Fitting an antibody to endoribonuclease L-PSP

This site on endoribonuclease L-PSP mixes loop backbone, charged side chains and aromatic rings. An antibody covering it has to fit the greasy parts while compensating the polar ones for the water they lose. The structures and binding outcomes here are all computed, with no measurements behind them.

Target sequence: MKKISRNNPESMPKPVGNYSHITRVPKGAGLIVTSGQVGTDMNGEVPEQLNDQVANTFANMKKLLESEGLSHDSVIKVNIWATEEIDWDYFYTKWDEWFQGEYPSMTIAYISALGLPELKIEIELWCAEIE

Starting antibody Fv: VH: QVQLVQSGAEVKKPGASVKVSCKASGYIFLSHYLNWVRQAPGQGLEWMGDIDPGQGNKQYDKKFQGRVTMTRDTSISTAYMELSRLRSDDTAVYYCAREVNRIFIIEGLDVWGQGTTVTVSS VL: DIQMTQSPSFLSASVGDRVTITCRASQGSSNNLAWYQQKPEKAPKRLIYAGKPDKSGVPSRFSGSGSGTEFTLTISSLQPEDFATYYCQQDDKQVITFGQGTKLEIK

This is the structural model for those sequences.
Amino acid sequence: MKKISRNNPESMPKPVGNYSHITRVPKGAGLIVTSGQVGTDMNGEVPEQLNDQVANTFANMKKLLESEGLSHDSVIKVNIWATEEIDWDYFYTKWDEWFQGEYPSMTIAYISALGLPELKIEIELWCAEIE
Amino acid sequence: QVQLVQSGAEVKKPGASVKVSCKASGYIFLSHYLNWVRQAPGQGLEWMGDIDPGQGNKQYDKKFQGRVTMTRDTSISTAYMELSRLRSDDTAVYYCAREVNRIFIIEGLDVWGQGTTVTVSS
Amino acid sequence: DIQMTQSPSFLSASVGDRVTITCRASQGSSNNLAWYQQKPEKAPKRLIYAGKPDKSGVPSRFSGSGSGTEFTLTISSLQPEDFATYYCQQDDKQVITFGQGTKLEIK
């Protein structure tokens, strides 16, 4: 059976975090991409603190994938944009809990602003669906 | 509680091999590299290498390259270190230790096993 | 590879003394340096992580400082339980290197 595979080639330096250098998607897989998810709640409110936005963003990403019948193992790439320094110990609790050690490819960038001034983090997912 | 529990003491003859186990509990096994460090009697700490339990990637210190093999079994959250062609100067306590914080800062070994004494004598 | 040299290798001091242990790297690669305390027949215990005391339970009398190639561990007022061997450790994001150790004995 074809499978999504994740690899850190021995020719590359050890990753500096919990991610895979390469994610390979088999031929014929469906591609599902999300808009960037942010820390809004069901009322459209954004908490002030970055860690609360992180928690809400992970909750929103999980709900979004569930609506498509997808799970964490469908995720091939995660793009993270933040306007403040991430509390990586806290972020790790959400990241590791979700991916359970089978980590997608990942990019993180610090930027000056997101689409709304109260937003401190935005996370985009790329997923593959195996028939 | 985060814990690393190692296999018991071993007595070996020169030329033999030894395989030490390290069972992890209390955390997500795949989230942290495991390192092997040894200490000869009266001597300092000597890093031997590490393993990524997720993908099985390993690094060995040059001193042990060709004699050491690090493996893991993710189904039982256990890492292994095997040292072959033992010599009397391989007599040491062998530790497994968990690497902390892999995101952007890798600084040290926050949880250590109790150590496994390996004695190599004729 | 990075070489880590601790000084002194052996230190004898009295309760209440201020003690400083120096760790020098052969080349600078990061500001990430850890310090460990090891008591006889025990596994090492990490004291300093990223310049800060590790976990609750490390007494405030322990502090770390330094950058580049030279780092220090300071014990501001030595206590009887501080008798141990101390190791520094650097990580160049590839491999881990320990200093040779400093044995601290209480007079």
């Amino acid at each position: 059976m074809k499978k999504i595979s994740r690899n850190n080639p021995e020719s590359m330096p050890k990753p500096v975090g919990n991610y895979s250098h390469i994610t390979r998607v088999p031929k014929g897989a469906g591609l599902i991409v999300t808009s960037g998810q942010v820390g809004t709640d069901m009322n459209g409110e954004v908490p002030e603190q970055l860690n609360d936005q992180v928690a809400n963003t992970f909750a929103n990403m999980k709900k979004l994938l569930e609506s498509e019948g997808l799970s964490h193992d469908s995720v091939i790439k995660v793009n993270i944009w933040a306007t403040e320094e991430i509390d990586w110990d806290y972020f790790y609790t959400k990241w590791d809990e979700w991916f359970q050690g089978e980590y997608p490819s990942m990019t993180i960038a610090y930027i000056s602003a997101l689409g709304l001034p109260e937003l401190k983090i935005e996370i985009e997912l790329w997923c593959a669906e195996i028939e | 509680q985060v814990q690393l529990v190692q296999s018991g003491a071993e007595v070996k003859k020169p030329g033999a091999s030894v395989k030490v186990s390290c069972k992890a509990s209390g955390y997500i096994f795949l989230s942290h590299y495991l390192n092997w460090v040894r200490q000869a009697p009266g001597q300092g700490l000597e890093w031997m290498g590490d393993i990524d339990p997720g993908q099985g990637n390993k690094q060995y210190d040059k001193k042990f390259q060709g004699r050491v093999t690090m493996t893991r079994d993710t189904s039982i959250s256990t890492a292994y270190m095997e040292l072959s062609r033992l010599r009397s100067d391989d007599t040491a306590v062998y530790y497994c230790a968990r690497e902390v914080n892999r995101i952007f800062i890798i600084e040290g070994l926050d949880v250590w096993g109790q150590g496994t004494t390996v004695t190599v004598s004729s | 590879d990075i070489q880590m040299t601790q000084s002194p290798s052996f230190l004898s001091a009295s309760v209440g003394d201020r003690v400083t242990i120096t760790c020098r790297a052969s080349q600078g690669s990061s500001n990430n340096l850890a310090w460990y305390q090891q008591k006889p027949e025990k596994a090492p215990k990490r004291l300093i992580y990223a310049g800060k005391p590790d976990k609750s339970g490390v007494p405030s009398r322990f502090s770390g400082s330094g950058s580049g190639t030279e780092f220090t561990l300071t014990i501001s007022s030595l206590q009887p339980e501080d008798f141990a061997t101390y190791y520094c450790q650097q990580d160049d994001k590839q491999v881990i290197t320990f200093g040779q150790g400093t044995k601290l004995e209480i007079k």

Numbering is sequential along each chain. Antibody residues carry a VH or VL label, and unlabelled residues belong to the target.

The first candidate puts threonine in place of VH Arg102, which only grazes Val16, Gly17 and Tyr92. Our model suggests that this severely hinders recognition of the target. No reliable complex emerges, and such light contacts do not explain the loss. The starting antibody remains the working design.

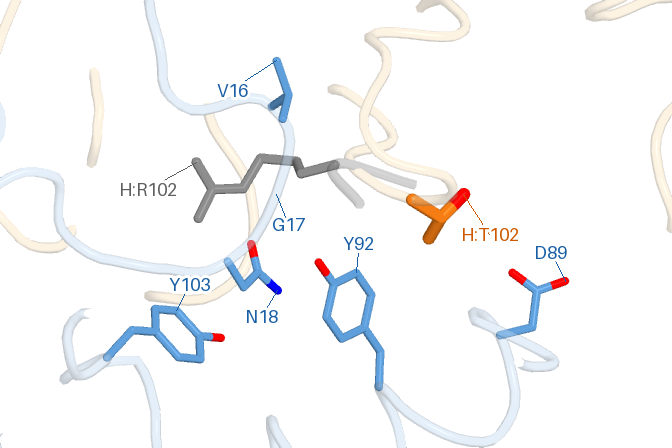
Threonine (orange) in place of VH Arg102 (gray), with target residues including Val16, Gly17 and Tyr92 in blue. Here and below, any dashes link polar atoms that lie close in one sampled model; the description keeps to bonds found in a majority of the models.

Next comes proline in place of VH Ile103, which rests against Gly17, Trp88 and Tyr92. With this mutation, binding is expected to go up. Proline keeps both aromatic contacts, while neighbouring VH Arg102 gains contact with Trp88 and a salt bridge to Asp89. The rigid ring may shape the CDR-H3 loop favorably, although VH Glu107 now sits near the similarly charged Asp89. This becomes the working design.

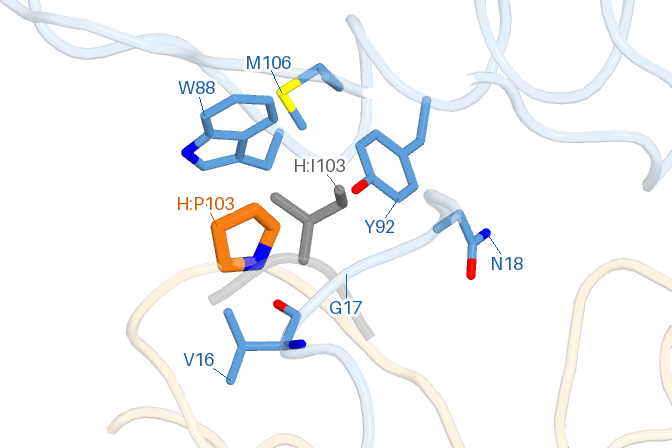
Proline in place of VH Ile103, with Gly17, Trp88 and Tyr92.

Another candidate puts asparagine in place of both VH Gln55 and VL Gln94, lysine in place of VH Asn101, and leucine in place of VL Pro53. The first three hydrogen-bond to Asn8, Lys14 and Pro15 respectively, while the proline has no lasting contact. Predicted affinity falls far below the working design's. The placement is uncertain, and no single mutation can be blamed.

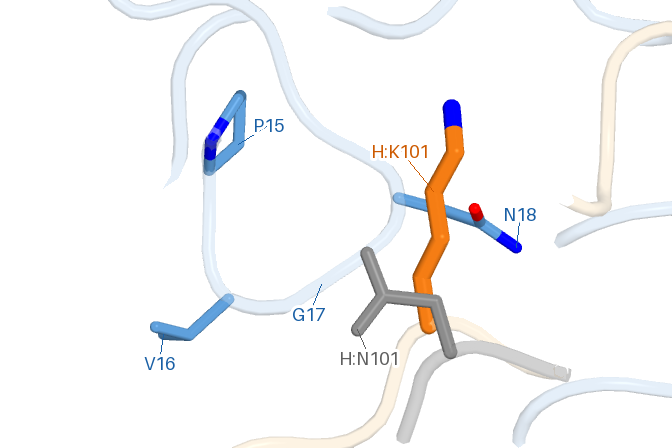
Lysine in place of VH Asn101, with Pro15 through Asn18.

Aspartate in place of VL Gln94 changes a residue that touches Pro13 and Lys14 and hydrogen-bonds to the latter's backbone. The model suggests that this hinders recognition. Aspartate keeps the Lys14 interactions, but the Pro13 contact goes and VL Lys93 leaves Val16. That lost packing may outweigh a new hydrogen bond from VH Asn101 to Asn18.

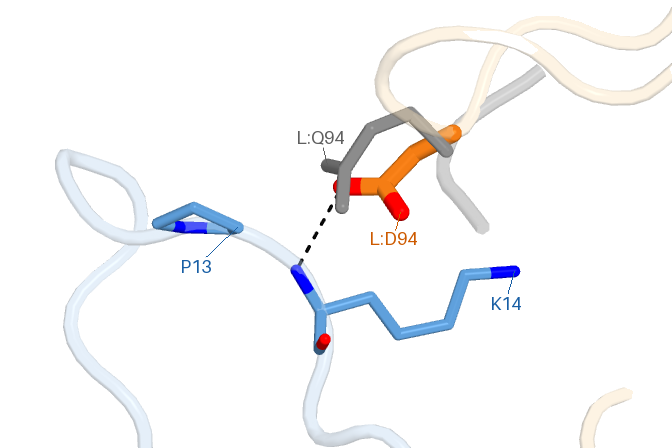
Aspartate in place of VL Gln94, with Pro13 and Lys14.

Asparagine in place of VH Gln55 and lysine in place of VH Asn101 return, joined by methionine in place of VH Arg102 and histidine in place of VL Lys55. The original arginine and lysine both form salt bridges with Asp89. If this set is applied, binding is predicted to drop sharply. There is no dependable structure, but removing both partners of Asp89 plausibly contributes. The working design stands.

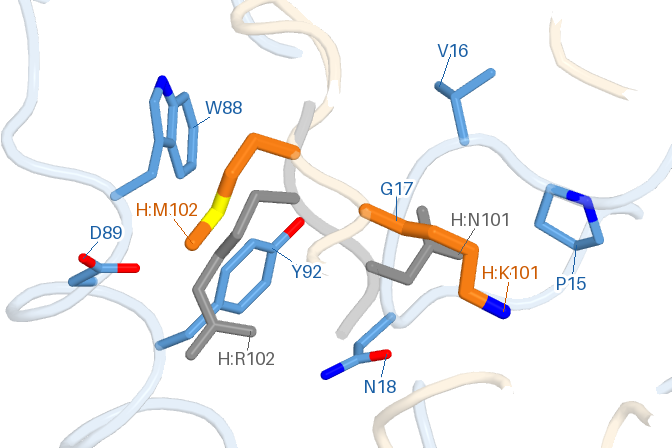
Methionine in place of VH Arg102 and lysine in place of VH Asn101, with Pro15, Trp88, Asp89 and Tyr92.

The next candidate has lysine in place of VH Leu30, tryptophan in place of VH Tyr33, glutamine in place of VH Glu107, and aspartate in place of VL Gln94. In order, the old residues sit by Gly101, Lys14, Asp89, and Pro13 with Lys14. Computed affinity increases, and the whole set enters the working design.

VH Lys30 keeps the Gly101 contact and adds a salt bridge to Glu102, VH Trp33 lies against Lys14, and VH Gln107 removes a negative charge beside Asp89. Better charge matching is a plausible explanation, though none of these mutations is isolated. VL Asp94 still holds the Lys14 backbone but, being unfavorable alone, may be a passenger.

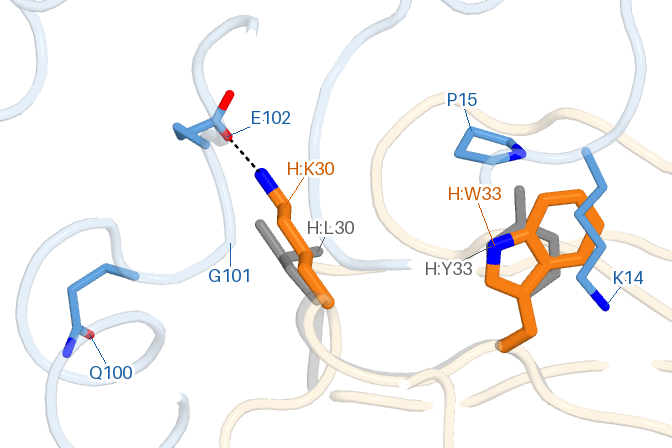
Lysine in place of VH Leu30 and tryptophan in place of VH Tyr33, with Lys14, Gly101 and Glu102.

Now consider aspartate in place of VH Gln55, histidine in place of VH Asn57, leucine in place of VH Glu99, and methionine in place of VH Arg102. The first two originals hydrogen-bond to Asn8, and the others pair with Lys14 and Asp89 respectively. Our model suggests much poorer recognition. It finds no convincing arrangement, perhaps because so many polar partners change together.

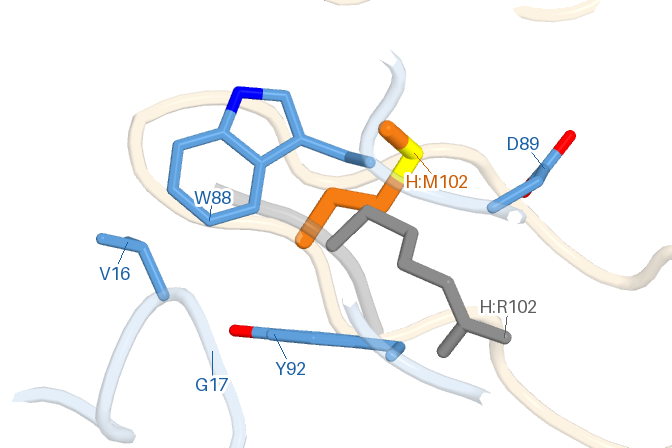
Methionine in place of VH Arg102, with Trp88, Asp89 and Tyr92.

A different combination puts methionine in place of both VH Asp50 and VH Gln107, asparagine in place of VH Asp52, and arginine in place of VH Asn101. VH Asp50 pairs with Lys14, VH Asn101 hydrogen-bonds to the backbone of Pro15 and Gly17, and the others merely brush the target. Binding is expected to go down steeply. Lys14 now meets a neutral methionine and a positive arginine, probably a poor exchange for a salt bridge.

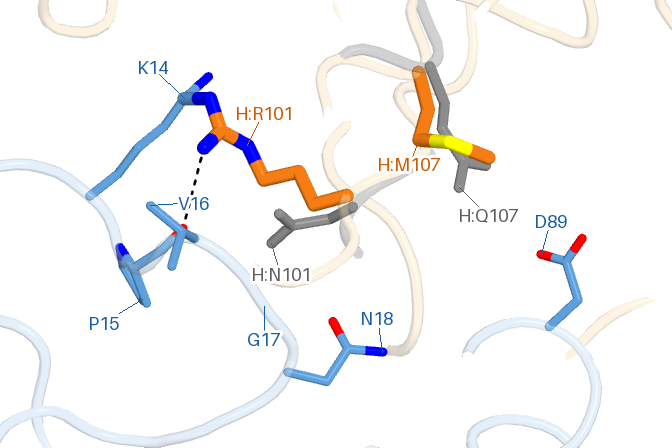
Arginine in place of VH Asn101 and methionine in place of VH Gln107, with Lys14, Pro15 and Asp89.

Arginine in place of VH Glu99 changes the other salt-bridge partner of Lys14. Predicted affinity decreases relative to the working design. Two positive charges now sit close and likely repel. VH Gln55 also loses hydrogen bonds to Asn8 and Ser20, and VL Asp94 loses its bond to the Lys14 backbone.

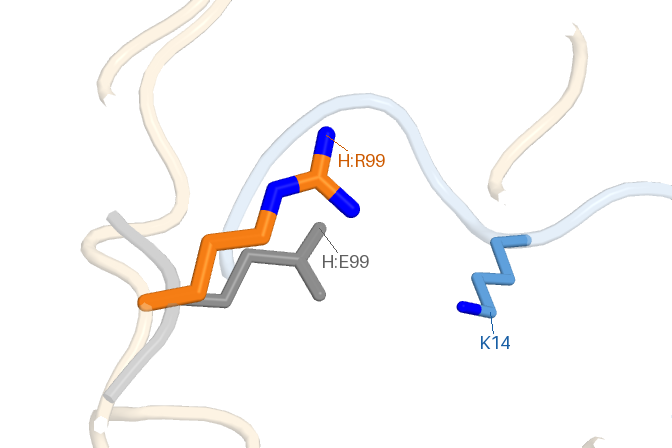
Arginine in place of VH Glu99, with Lys14.

Methionine in place of VH Glu99 makes the same position neutral. The model suggests that this also hinders recognition. Methionine finds no stable contact, and the bonds to Ser20 and the Lys14 backbone again disappear. The missing salt bridge is the likely common cause, and the working design keeps its glutamate.

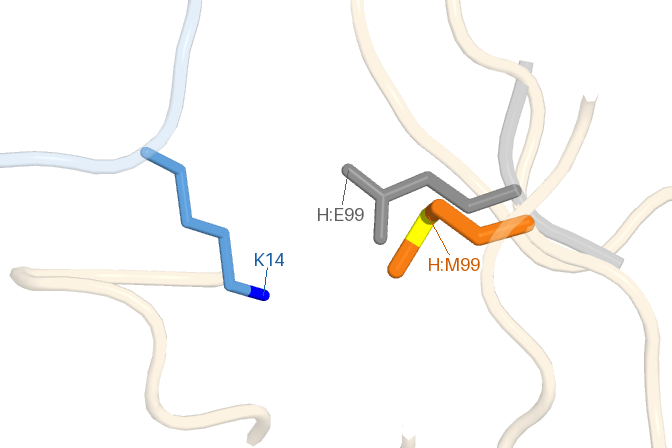
Methionine in place of VH Glu99, with Lys14.

Another candidate has histidine in place of both VH Trp33 and VH Lys58, leucine in place of VH Gln55, and phenylalanine in place of VH Arg102. The originals respectively touch Lys14, skim Glu10, hydrogen-bond to Arg6, Asn8 and Ser20, and engage Trp88, Asp89 and Tyr92. With these mutations, modelled binding goes far down. No trustworthy complex results, so lost polar pairing is only a possible cause.

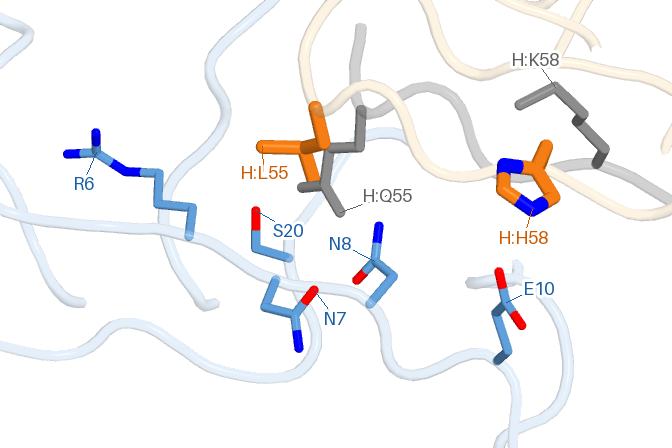
Leucine in place of VH Gln55 and histidine in place of VH Lys58, with Arg6, Asn8, Glu10 and Ser20.

Arginine in place of VH Ile106 changes a residue with no consistent target contact. Predicted affinity increases, and the working design takes the mutation. Arginine lies along Lys14 and Val16 and hydrogen-bonds to the Lys14 backbone. VH Pro103 gains a backbone hydrogen bond to Trp88 and contact with Met106, while VH Phe104 reaches Tyr19. These gains apparently outweigh repulsion from Lys14, which nearby acids may soften.

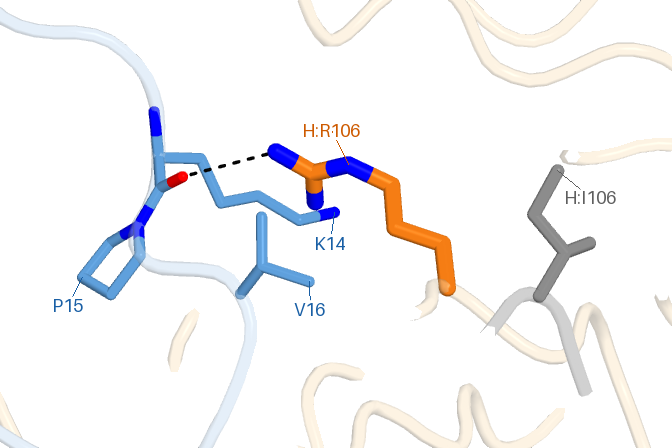
Arginine in place of VH Ile106, with Lys14, Pro15 and Val16.

Next is valine in place of VH Pro103, which now touches Trp88, Tyr92 and Met106. Our model suggests that this greatly hinders recognition. Valine retains only packing against Trp88, and VH Arg102 and VH Arg106 each lose an interaction. Proline outperforms both isoleucine and valine, so backbone shape probably matters more here than greasy bulk.

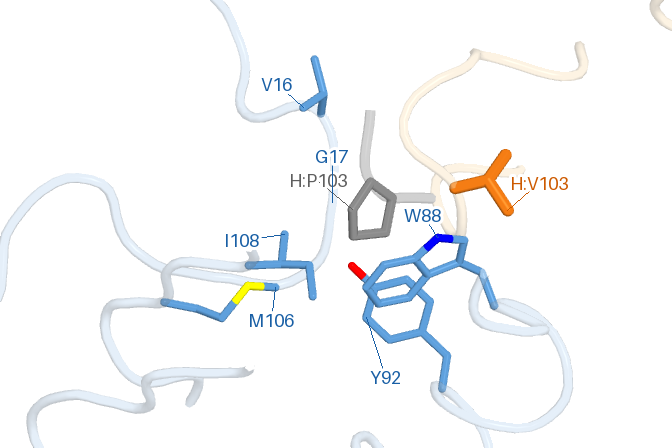
Valine in place of VH Pro103, with Trp88, Tyr92 and Met106.

Methionine in place of VH Phe104 changes the side chain lying against Val16, Tyr19 and Ile108. If it is applied, binding is predicted to fall sharply. Methionine makes no lasting contact, and VH Pro103 and VH Arg106 lose some of theirs. A flexible chain seemingly cannot replace the broad, flat ring.

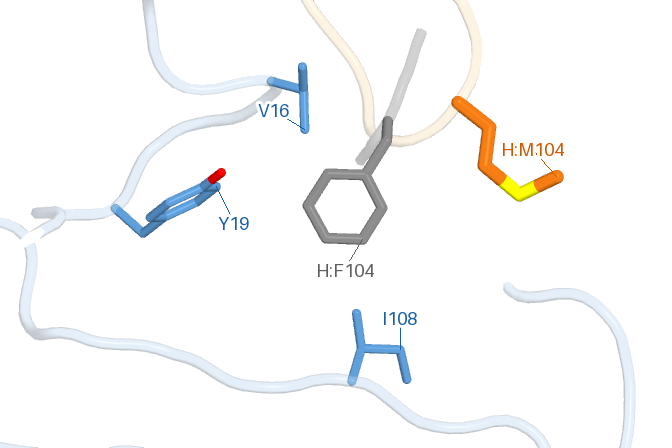
Methionine in place of VH Phe104, with Val16, Tyr19 and Ile108.

Tyrosine in place of VH Asp50 revisits an acid paired with Lys14. Computed affinity drops far below the working design's. Tyrosine touches the lysine without balancing its charge, and VH Pro103 and VH Phe104 lose contacts. Both lost charge and added bulk may contribute, despite some new packing elsewhere.

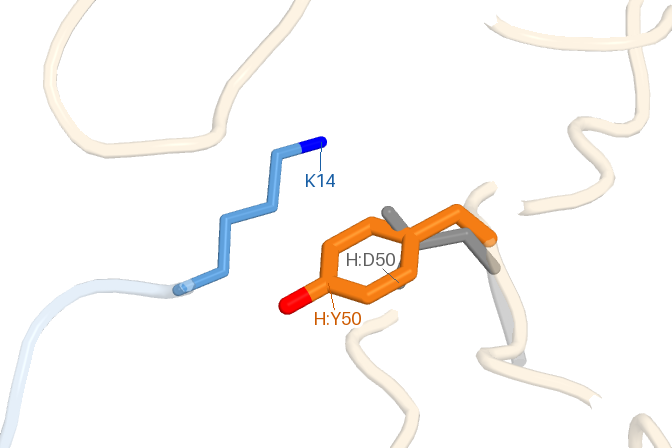
Tyrosine in place of VH Asp50, with Lys14.

The best design overall carries the new residues VH Lys30, VH Trp33, VH Pro103, VH Arg106, VH Gln107 and VL Asp94. It has a confidently modelled interface and is predicted to bind far better than the start.

Final design: VH: QVQLVQSGAEVKKPGASVKVSCKASGYIFKSHWLNWVRQAPGQGLEWMGDIDPGQGNKQYDKKFQGRVTMTRDTSISTAYMELSRLRSDDTAVYYCAREVNRPFIRQGLDVWGQGTTVTVSS VL: DIQMTQSPSFLSASVGDRVTITCRASQGSSNNLAWYQQKPEKAPKRLIYAGKPDKSGVPSRFSGSGSGTEFTLTISSLQPEDFATYYCQQDDKDVITFGQGTKLEIK

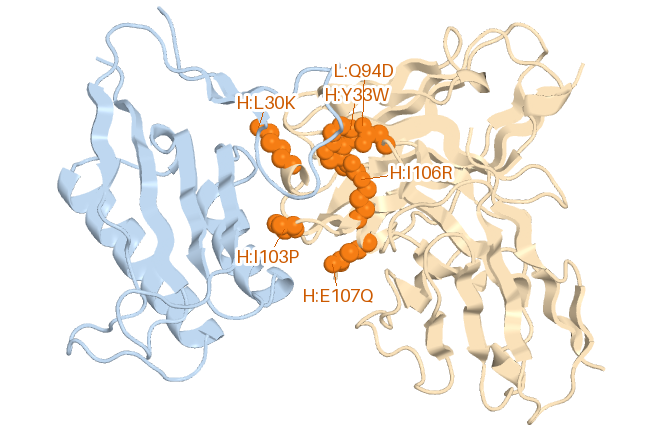
The final complex, with the target pale blue, the antibody pale orange and the mutated side chains as orange spheres.

The predictions favor acids at VH 50 and VH 99 to pair with Lys14, and arginine at VH 106 to reach its backbone. For the hydrophobic surface, they favor proline at VH 103 against Trp88 and Tyr92, and phenylalanine at VH 104 against Val16, Tyr19 and Ile108. Arginine at VH 102 suits Asp89.

Combined mutations give more tentative support to lysine at VH 30, a large aromatic at VH 33, a neutral residue at VH 107, and the original amides at VH 55 and VH 101. The changes to avoid are those that strip Lys14 or Asp89 of an opposite charge, or trade the rings at VH 103 and VH 104 for open side chains.